# Shaping a nanobody against a Bacillus 3D domain protein

The starting design is a nanobody (VHH) that sits on a loop-rich face of a 3D domain-containing protein from the Bacillus cereus group. Its structures and every verdict on binding come from computation, with nothing measured.

Target sequence: MAKAKEEEKAKEIAKAKEEEKAKEVSKNNIQSAKRELTVVATAYTADPSENGTYGGRVLTAMGHDLTANPNMRIIAVDPKVIPLGSKVWVEGYGEAIAGDTGSAIKGNRIDVLMGSKSKAMNWGRQTVKVKIL

Starting nanobody: EVQLQASGGGLVQAGGSLRLSCAASRSDLRYYLTGWYRQAPGKQRELVASIAYGDKTDYPDSVKGRFAISRDNAENTVYLQMNSLKPEDTAVYYCNTNDGPGRQFWGQGTQVTVSS

Predicted structure:
Amino acid sequence: MAKAKEEEKAKEIAKAKEEEKAKEVSKNNIQSAKRELTVVATAYTADPSENGTYGGRVLTAMGHDLTANPNMRIIAVDPKVIPLGSKVWVEGYGEAIAGDTGSAIKGNRIDVLMGSKSKAMNWGRQTVKVKIL
Amino acid sequence: EVQLQASGGGLVQAGGSLRLSCAASRSDLRYYLTGWYRQAPGKQRELVASIAYGDKTDYPDSVKGRFAISRDNAENTVYLQMNSLKPEDTAVYYCNTNDGPGRQFWGQGTQVTVSS
């Protein structure tokens, strides 16, 4: 009994240390970002009424299945400004992949994927910083 | 606004092949999800091939192994190679591109007729 309690406590300490390491790595990535820009950001959802479908699925420009993964951290970008496949940090949204495009998403403009229309409406339209990691 | 032009349709005997082309203007197809669809009289339009950025492709079972989608970025053109054609493949073929969140653009159709 005493040995099992000691082992469980050691596992909890190791987990806490791993979580602290992950926080530190994330902070370091953001500080060493390759490039920073300011964009106008709107939001969209994976709802078929907002998107075209391919075989009943809403897909990103890079082929991510948003119907299966509606909460994926994906943004739509102008690929001439933010290369597709880039890892980014978006102020107020978090770390994401620049995985989508759109004819209305040009220049210093992005569209962030949200899991519901209410979350997308709450995001609205705002000016935010984007860091390319 | 994106403009798409599909071409390469025609009359072919069963077992034959055709190559369709979808040329784009005012958009660089490299960066957009592009698909080929077909619609036979009295039927719903159905997807037959898609190609994503980085050349990820997808096909429904009805054409898998017989149809191949590809892209030529220098020509800004997406192709559909259709092999082992069957009378059931007879349809008007359309290309489209996803105009980002919420929008698709469609080209004019090209007729493919497969005689038995």

Residues are numbered sequentially along each chain, not by an antibody scheme. Binder L33, Y37, L47, S50, N96 and N98 surround target Y54. CDR2 lies against target A61, M62 and L84 and forms a salt bridge with target R57. CDR1 reaches target P79, T101, G102 and K106, while CDR3 runs past target Y44, E50 and S103.

Each round makes substitutions in the incumbent, the best design so far, and is judged against it.

## The residues around target Y54 and M62

Round 1. Binder Y53 rests on target M62 and L84, and binder Q104 packs on target G52 and hydrogen-bonds to the T53 backbone. What does Y53V/Q104N do?

Prediction: The pair is computed to be neutral, so the starting design stays. V53 keeps the tyrosine's contacts and adds packing on target A61, while the shorter N104 only grazes the target. A gain and a loss may cancel, or neither may matter much.

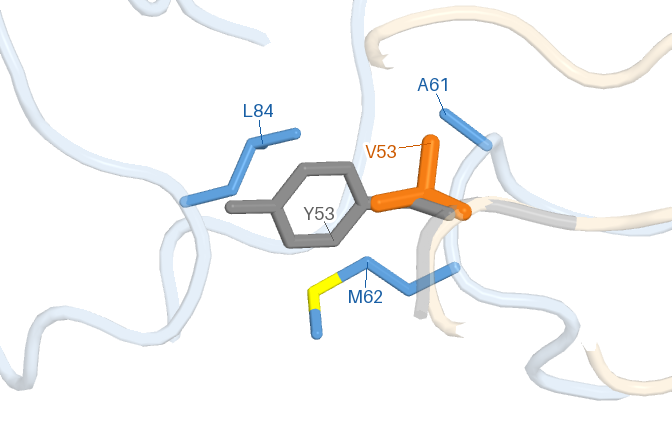
Y53V beside target A61, M62 and L84, with the old side chain gray, the new one orange and target residues blue. The close-ups each come from a single predicted structure, whose polar contacts are dashed; the text follows the consensus of the predictions, so the two can differ.

Round 2. Binder L33 packs on target Y54 and L59, and its backbone hydrogen-bonds to Y54. How does L33R fare?

Prediction: It is computed to be strongly unfavorable and is dropped. No reliable pose emerges. A long, charged side chain probably cannot settle in the hydrophobic space that leucine fills.

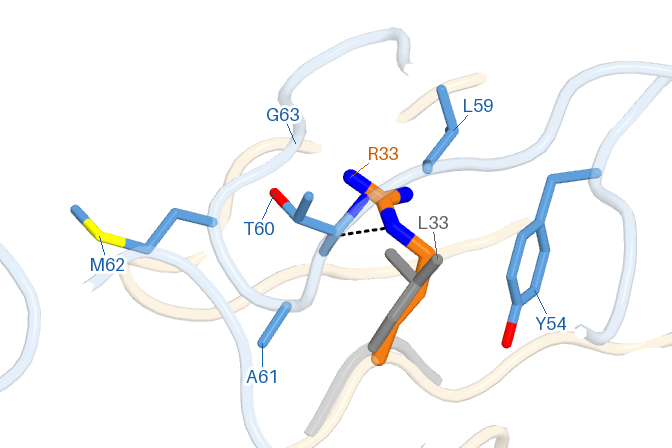
L33R with target Y54 and the stretch from L59 to G63.

## CDR3 and its neighbors

Round 3. Binder N96 hydrogen-bonds to target Y54, and binder D99 holds target S103 through packing and hydrogen bonds. What follows from N96S/D99G?

Prediction: This pair is computed to be favorable and becomes the incumbent. S96 hardly reaches target Y54, and G99 keeps only a backbone-to-backbone bond with target S103. The thinner contacts do not explain the gain, and neither substitution can be credited alone.

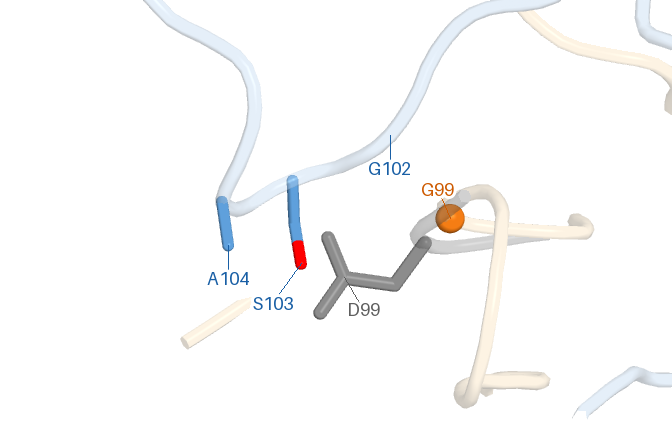
D99G next to target G102, S103 and A104.

Round 4. Binder Y53 still rests on target M62 and L84, and binder G99 meets target S103 through backbone alone. What about Y53V/G99Q?

Prediction: Computed to be strongly favorable, both are carried forward. V53 again adds packing on target A61. Q99 packs on target S103 and gains hydrogen bonding there, and binder Y32 and R103 now engage that serine too. A snugger fit around it is a plausible reason, though the valine may contribute.

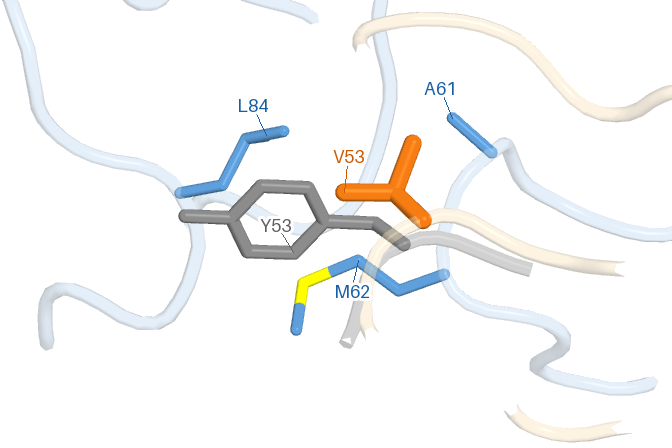
Y53V against target A61, M62 and L84.

Round 5. Binder Q99 grips target S103, and binder P101 packs on target Y44 and E50. Where does Q99G/P101A lead?

Prediction: The result is computed to be about even, and the incumbent stays. The loop rearranges: G99 and A101 make backbone bonds to target T101, and A101 also bonds to target D100 while still touching Y44. These new bonds may offset the lost grip on target S103.

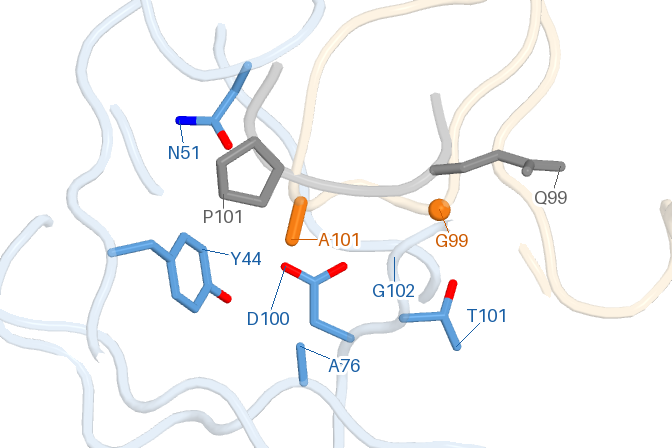
P101A and Q99G near target Y44, D100 and T101, with the old binder laid onto the new pose.

Round 6. Binder D58 forms the salt bridge with target R57, and binder P101 lies on target Y44 and E50. What is the effect of D58N/P101A?

Prediction: The pair is computed to be strongly unfavorable and is set aside. N58 finds no lasting partner, and A101 has only a backbone bond to target E50. Because P101A was tolerated in round 5, the lost charge pair is the likelier cause, although that round also had glycine at 99.

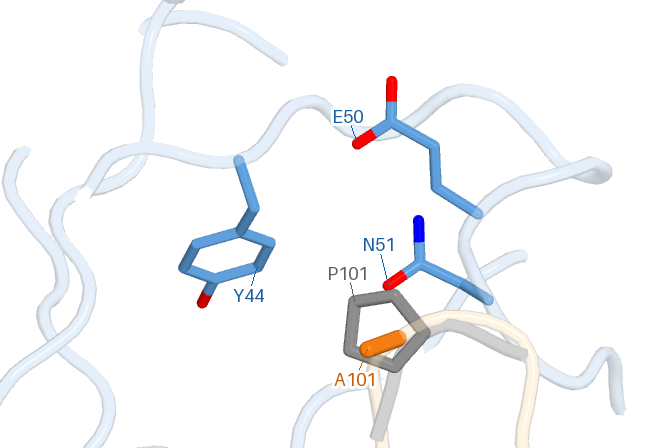
P101A beside target Y44, E50 and N51.

Round 7. Binder N98 packs on target Y54 and hydrogen-bonds to it through its own backbone. What happens with N98D?

Prediction: This substitution is computed to be favorable and joins the incumbent. D98 still packs on target Y54 but now bonds to the backbone of target G52. Binder Q104 gains packing on target N51, while binder L33 loses its backbone bond to Y54. A carboxylate is a good acceptor for a backbone NH, which may anchor CDR3 better.

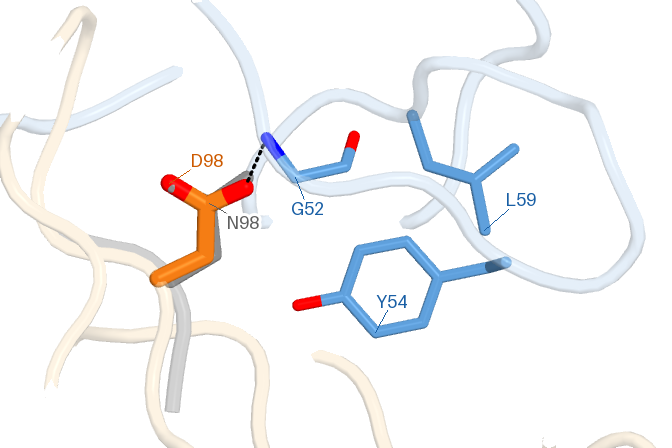
N98D among target G52, Y54 and L59.

## CDR1 and the flanking loops

Round 8. Binder Y32 lies across target T101, G102 and S103 and hydrogen-bonds to K106. Binder V53 packs on target A61, M62 and L84. How does Y32T/V53N turn out?

Prediction: It is computed to be strongly unfavorable, leaving the incumbent in place. T32 only brushes the target, N53 loses the packing on target A61, and binder D98 lets go of target G52. Losing a broad ring and putting a polar amide on a hydrophobic patch could each be costly.

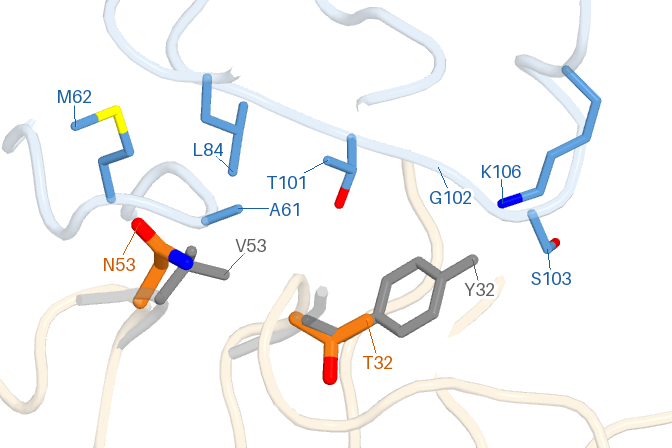
V53N and Y32T with target A61, M62, L84, T101 to S103 and K106.

Round 9. Binder Y31 packs on target P79 and bonds through its backbone to target T101, while binder D98 bonds to target G52. What comes of Y31R/D98E?

Prediction: The outcome is computed to be strongly unfavorable, and neither is kept. E98 preserves the aspartate's contacts. R31 adds hydrogen bonds to the target backbone but brings a positive charge close to target K106, which loses its bond with binder Y32. Repulsion may be responsible, or the longer glutamate may displace CDR3, since binder Q104 loses its packing.

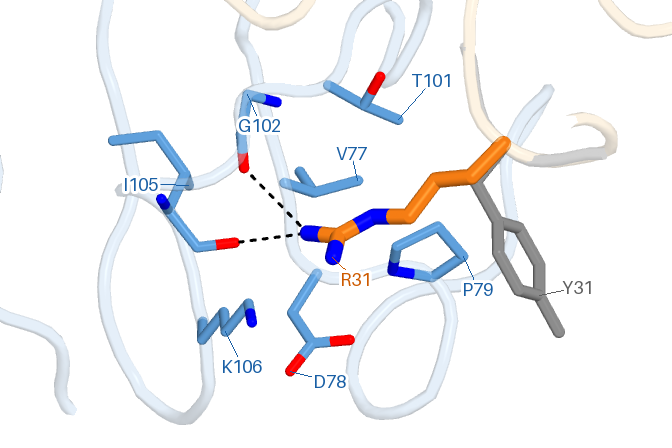
Y31R near target P79, T101, G102, I105 and K106.

Round 10. Binder V53 sits on target A61, M62 and L84, and binder R103 hydrogen-bonds to target S103 and packs on A104. What does V53Y/R103S bring?

Prediction: This pair is computed to be strongly unfavorable and is discarded. The restored tyrosine gives up packing on target A61, the new serine scarcely reaches the target, and binder Q104 slips off target N51 and G52. This round alone cannot divide the blame.

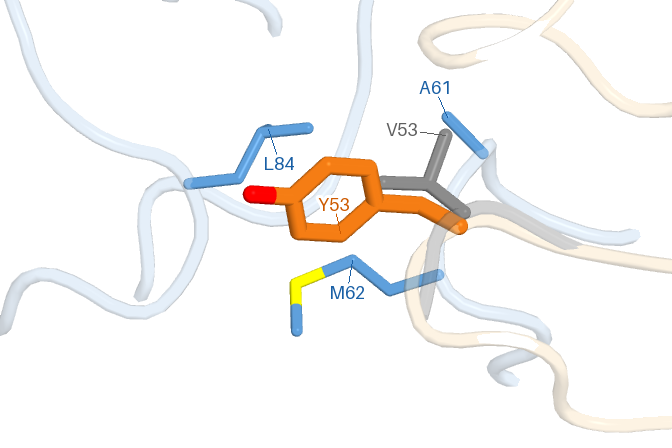
V53Y beside target A61, M62 and L84.

Round 11. The ring of binder Y32 covers target T101 to S103, and its hydroxyl bonds to target K106. What does Y32F do?

Prediction: The change is computed to be neutral, so tyrosine stays. F32 retains the packing without the hydrogen bond, suggesting that the ring matters more than the hydroxyl. That also makes the lost K106 bond an unlikely sole cause in round 9.

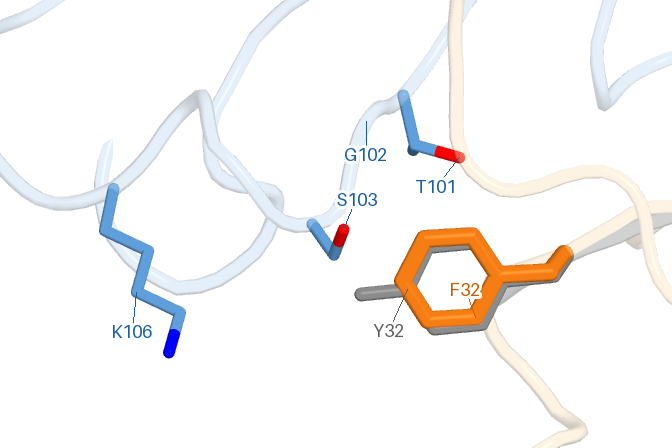
Y32F over target T101, G102, S103 and K106.

Round 12. Binder Y31 rests on target P79, and binder L33 on target Y54 and L59. How does Y31I/L33V compare?

Prediction: It is computed to be unfavorable and is not adopted. I31 keeps the tyrosine's contacts. V33 still touches target Y54 but trades L59 for A61, and binder Y32 loses its packing on target S103. Valine may be too short for this space, though the smaller residue at 31 could also cost something.

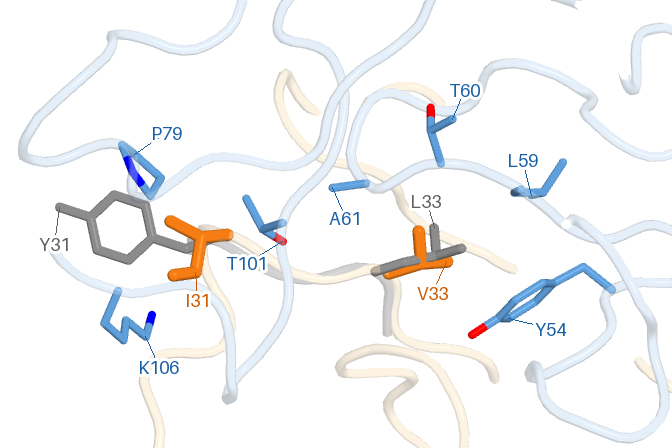
Y31I and L33V with target Y54, L59, A61, P79 and T101.

Round 13. Binder Y32 spans target T101 to S103 and reaches K106, while binder R103 holds target S103 and A104. What results from Y32L/R103Y?

Prediction: Together they are computed to be strongly unfavorable, and the incumbent stands. L32 merely grazes target T101, Y103 only skims target E50 and G52, and binder D98 loses its bond to G52. Leucine seems a poor stand-in for a flat ring, but the arginine's removal could account for the loss too.

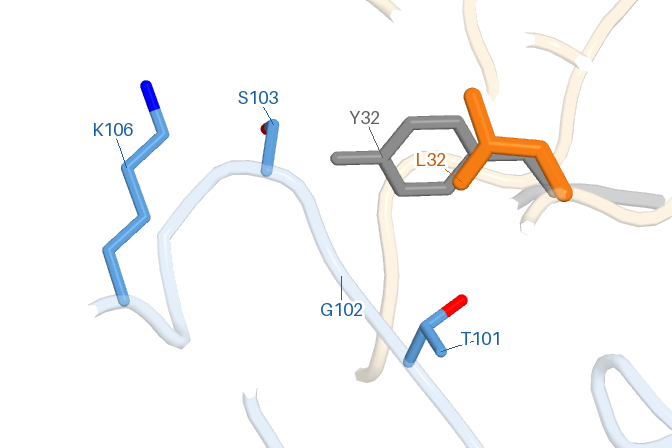
Y32L near target T101, G102, S103 and K106.

Round 14. Binder L33 packs on target Y54 and L59, and binder V53 on target A61, M62 and L84. What is the verdict on L33T/V53N?

Prediction: The pair is computed to be strongly unfavorable and goes no further. The variant has no dependable pose, so its contacts cannot be read. Both substitutions put polar groups against largely hydrophobic surfaces, a likely mismatch.

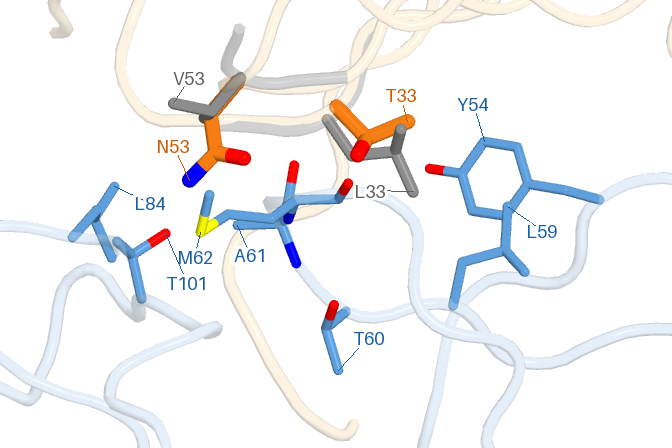
V53N and L33T near target Y54, L59, A61, M62 and L84, with the variant laid onto the earlier design's pose.

## The tip of CDR3

Round 15. Binder G100 lightly touches target E50, T101 and G102, and binder G102 shares a backbone bond with target E50. What does G100R/G102L change?

Prediction: It is computed to be unfavorable, and the glycines remain. R100 makes new contacts, including packing on target Y44 and a salt bridge with target D100. However, L102 loses the backbone bond, binder Q99 loosens from target S103, and binder P101 leaves Y44. The loop may need at least one of these glycines to hold its shape.

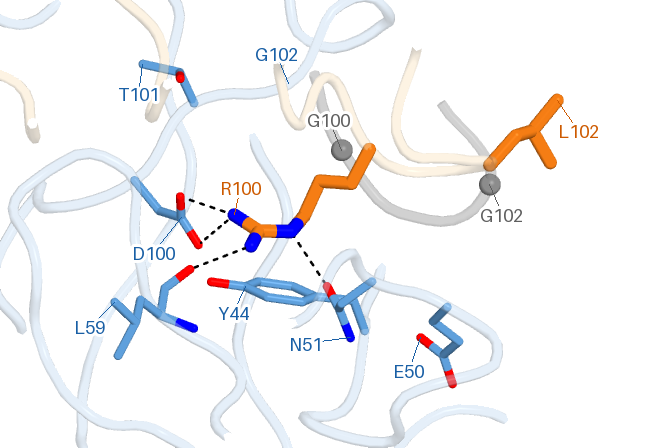
G100R and G102L among target Y44, E50, N51, L59 and D100.

Round 16. Binder R103 hydrogen-bonds to target S103 and packs on target A104. What does R103S do alone?

Prediction: It is computed to be strongly unfavorable, so arginine stays. The serine makes only slight contact with target S103, and binder Q104 again loses target N51 and G52. Arginine's reach probably steadies this part of CDR3. This substitution could explain round 10 without any penalty from V53Y.

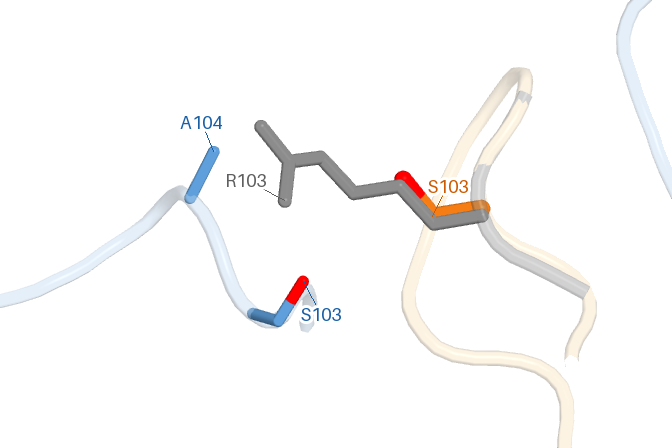
R103S beside target S103 and A104.

## The whole interface

The best design overall is the incumbent from round 7, carrying Y53V/N96S/N98D/D99Q. It is computed to be far more favorable than the start, with a confidently modelled interface.

Final nanobody: EVQLQASGGGLVQAGGSLRLSCAASRSDLRYYLTGWYRQAPGKQRELVASIAVGDKTDYPDSVKGRFAISRDNAENTVYLQMNSLKPEDTAVYYCSTDQGPGRQFWGQGTQVTVSS

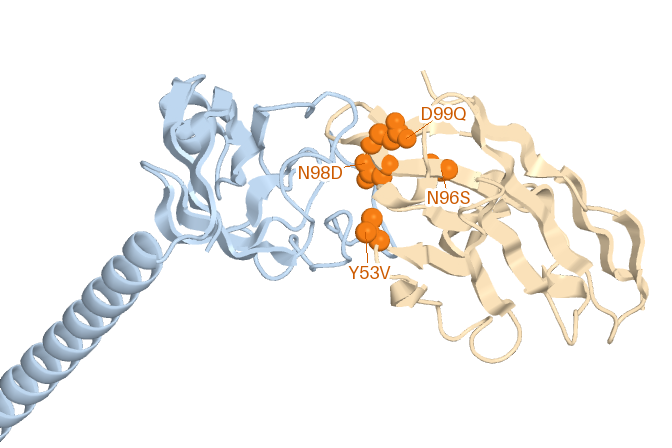
The final complex, with the target pale blue, the binder pale orange and side chains that differ from the start as orange spheres.

The predictions favor a binder that encloses target Y54, with leucine at binder 33 reaching target L59 and aspartate at binder 98 bonding to the target G52 backbone. They also favor a long arginine at binder 103 against target S103 and A104, and an aromatic ring at binder 32, with or without its hydroxyl.

From paired substitutions, and so less certainly, they favor an acid at binder 58 facing target R57, a hydrophobic residue such as valine at 53, and glycines at 100 and 102. Glutamine at 99 fits against target S103, though glycine serves alongside P101A.

The clearest things to avoid are arginine at binder 33 and serine at 103. Small or polar residues at 33, asparagine at 53, nonaromatic residues at 32 and positive charge near target K106 are also suspect. Extra contacts alone do not ensure better predicted binding, particularly when neighboring ones are disturbed.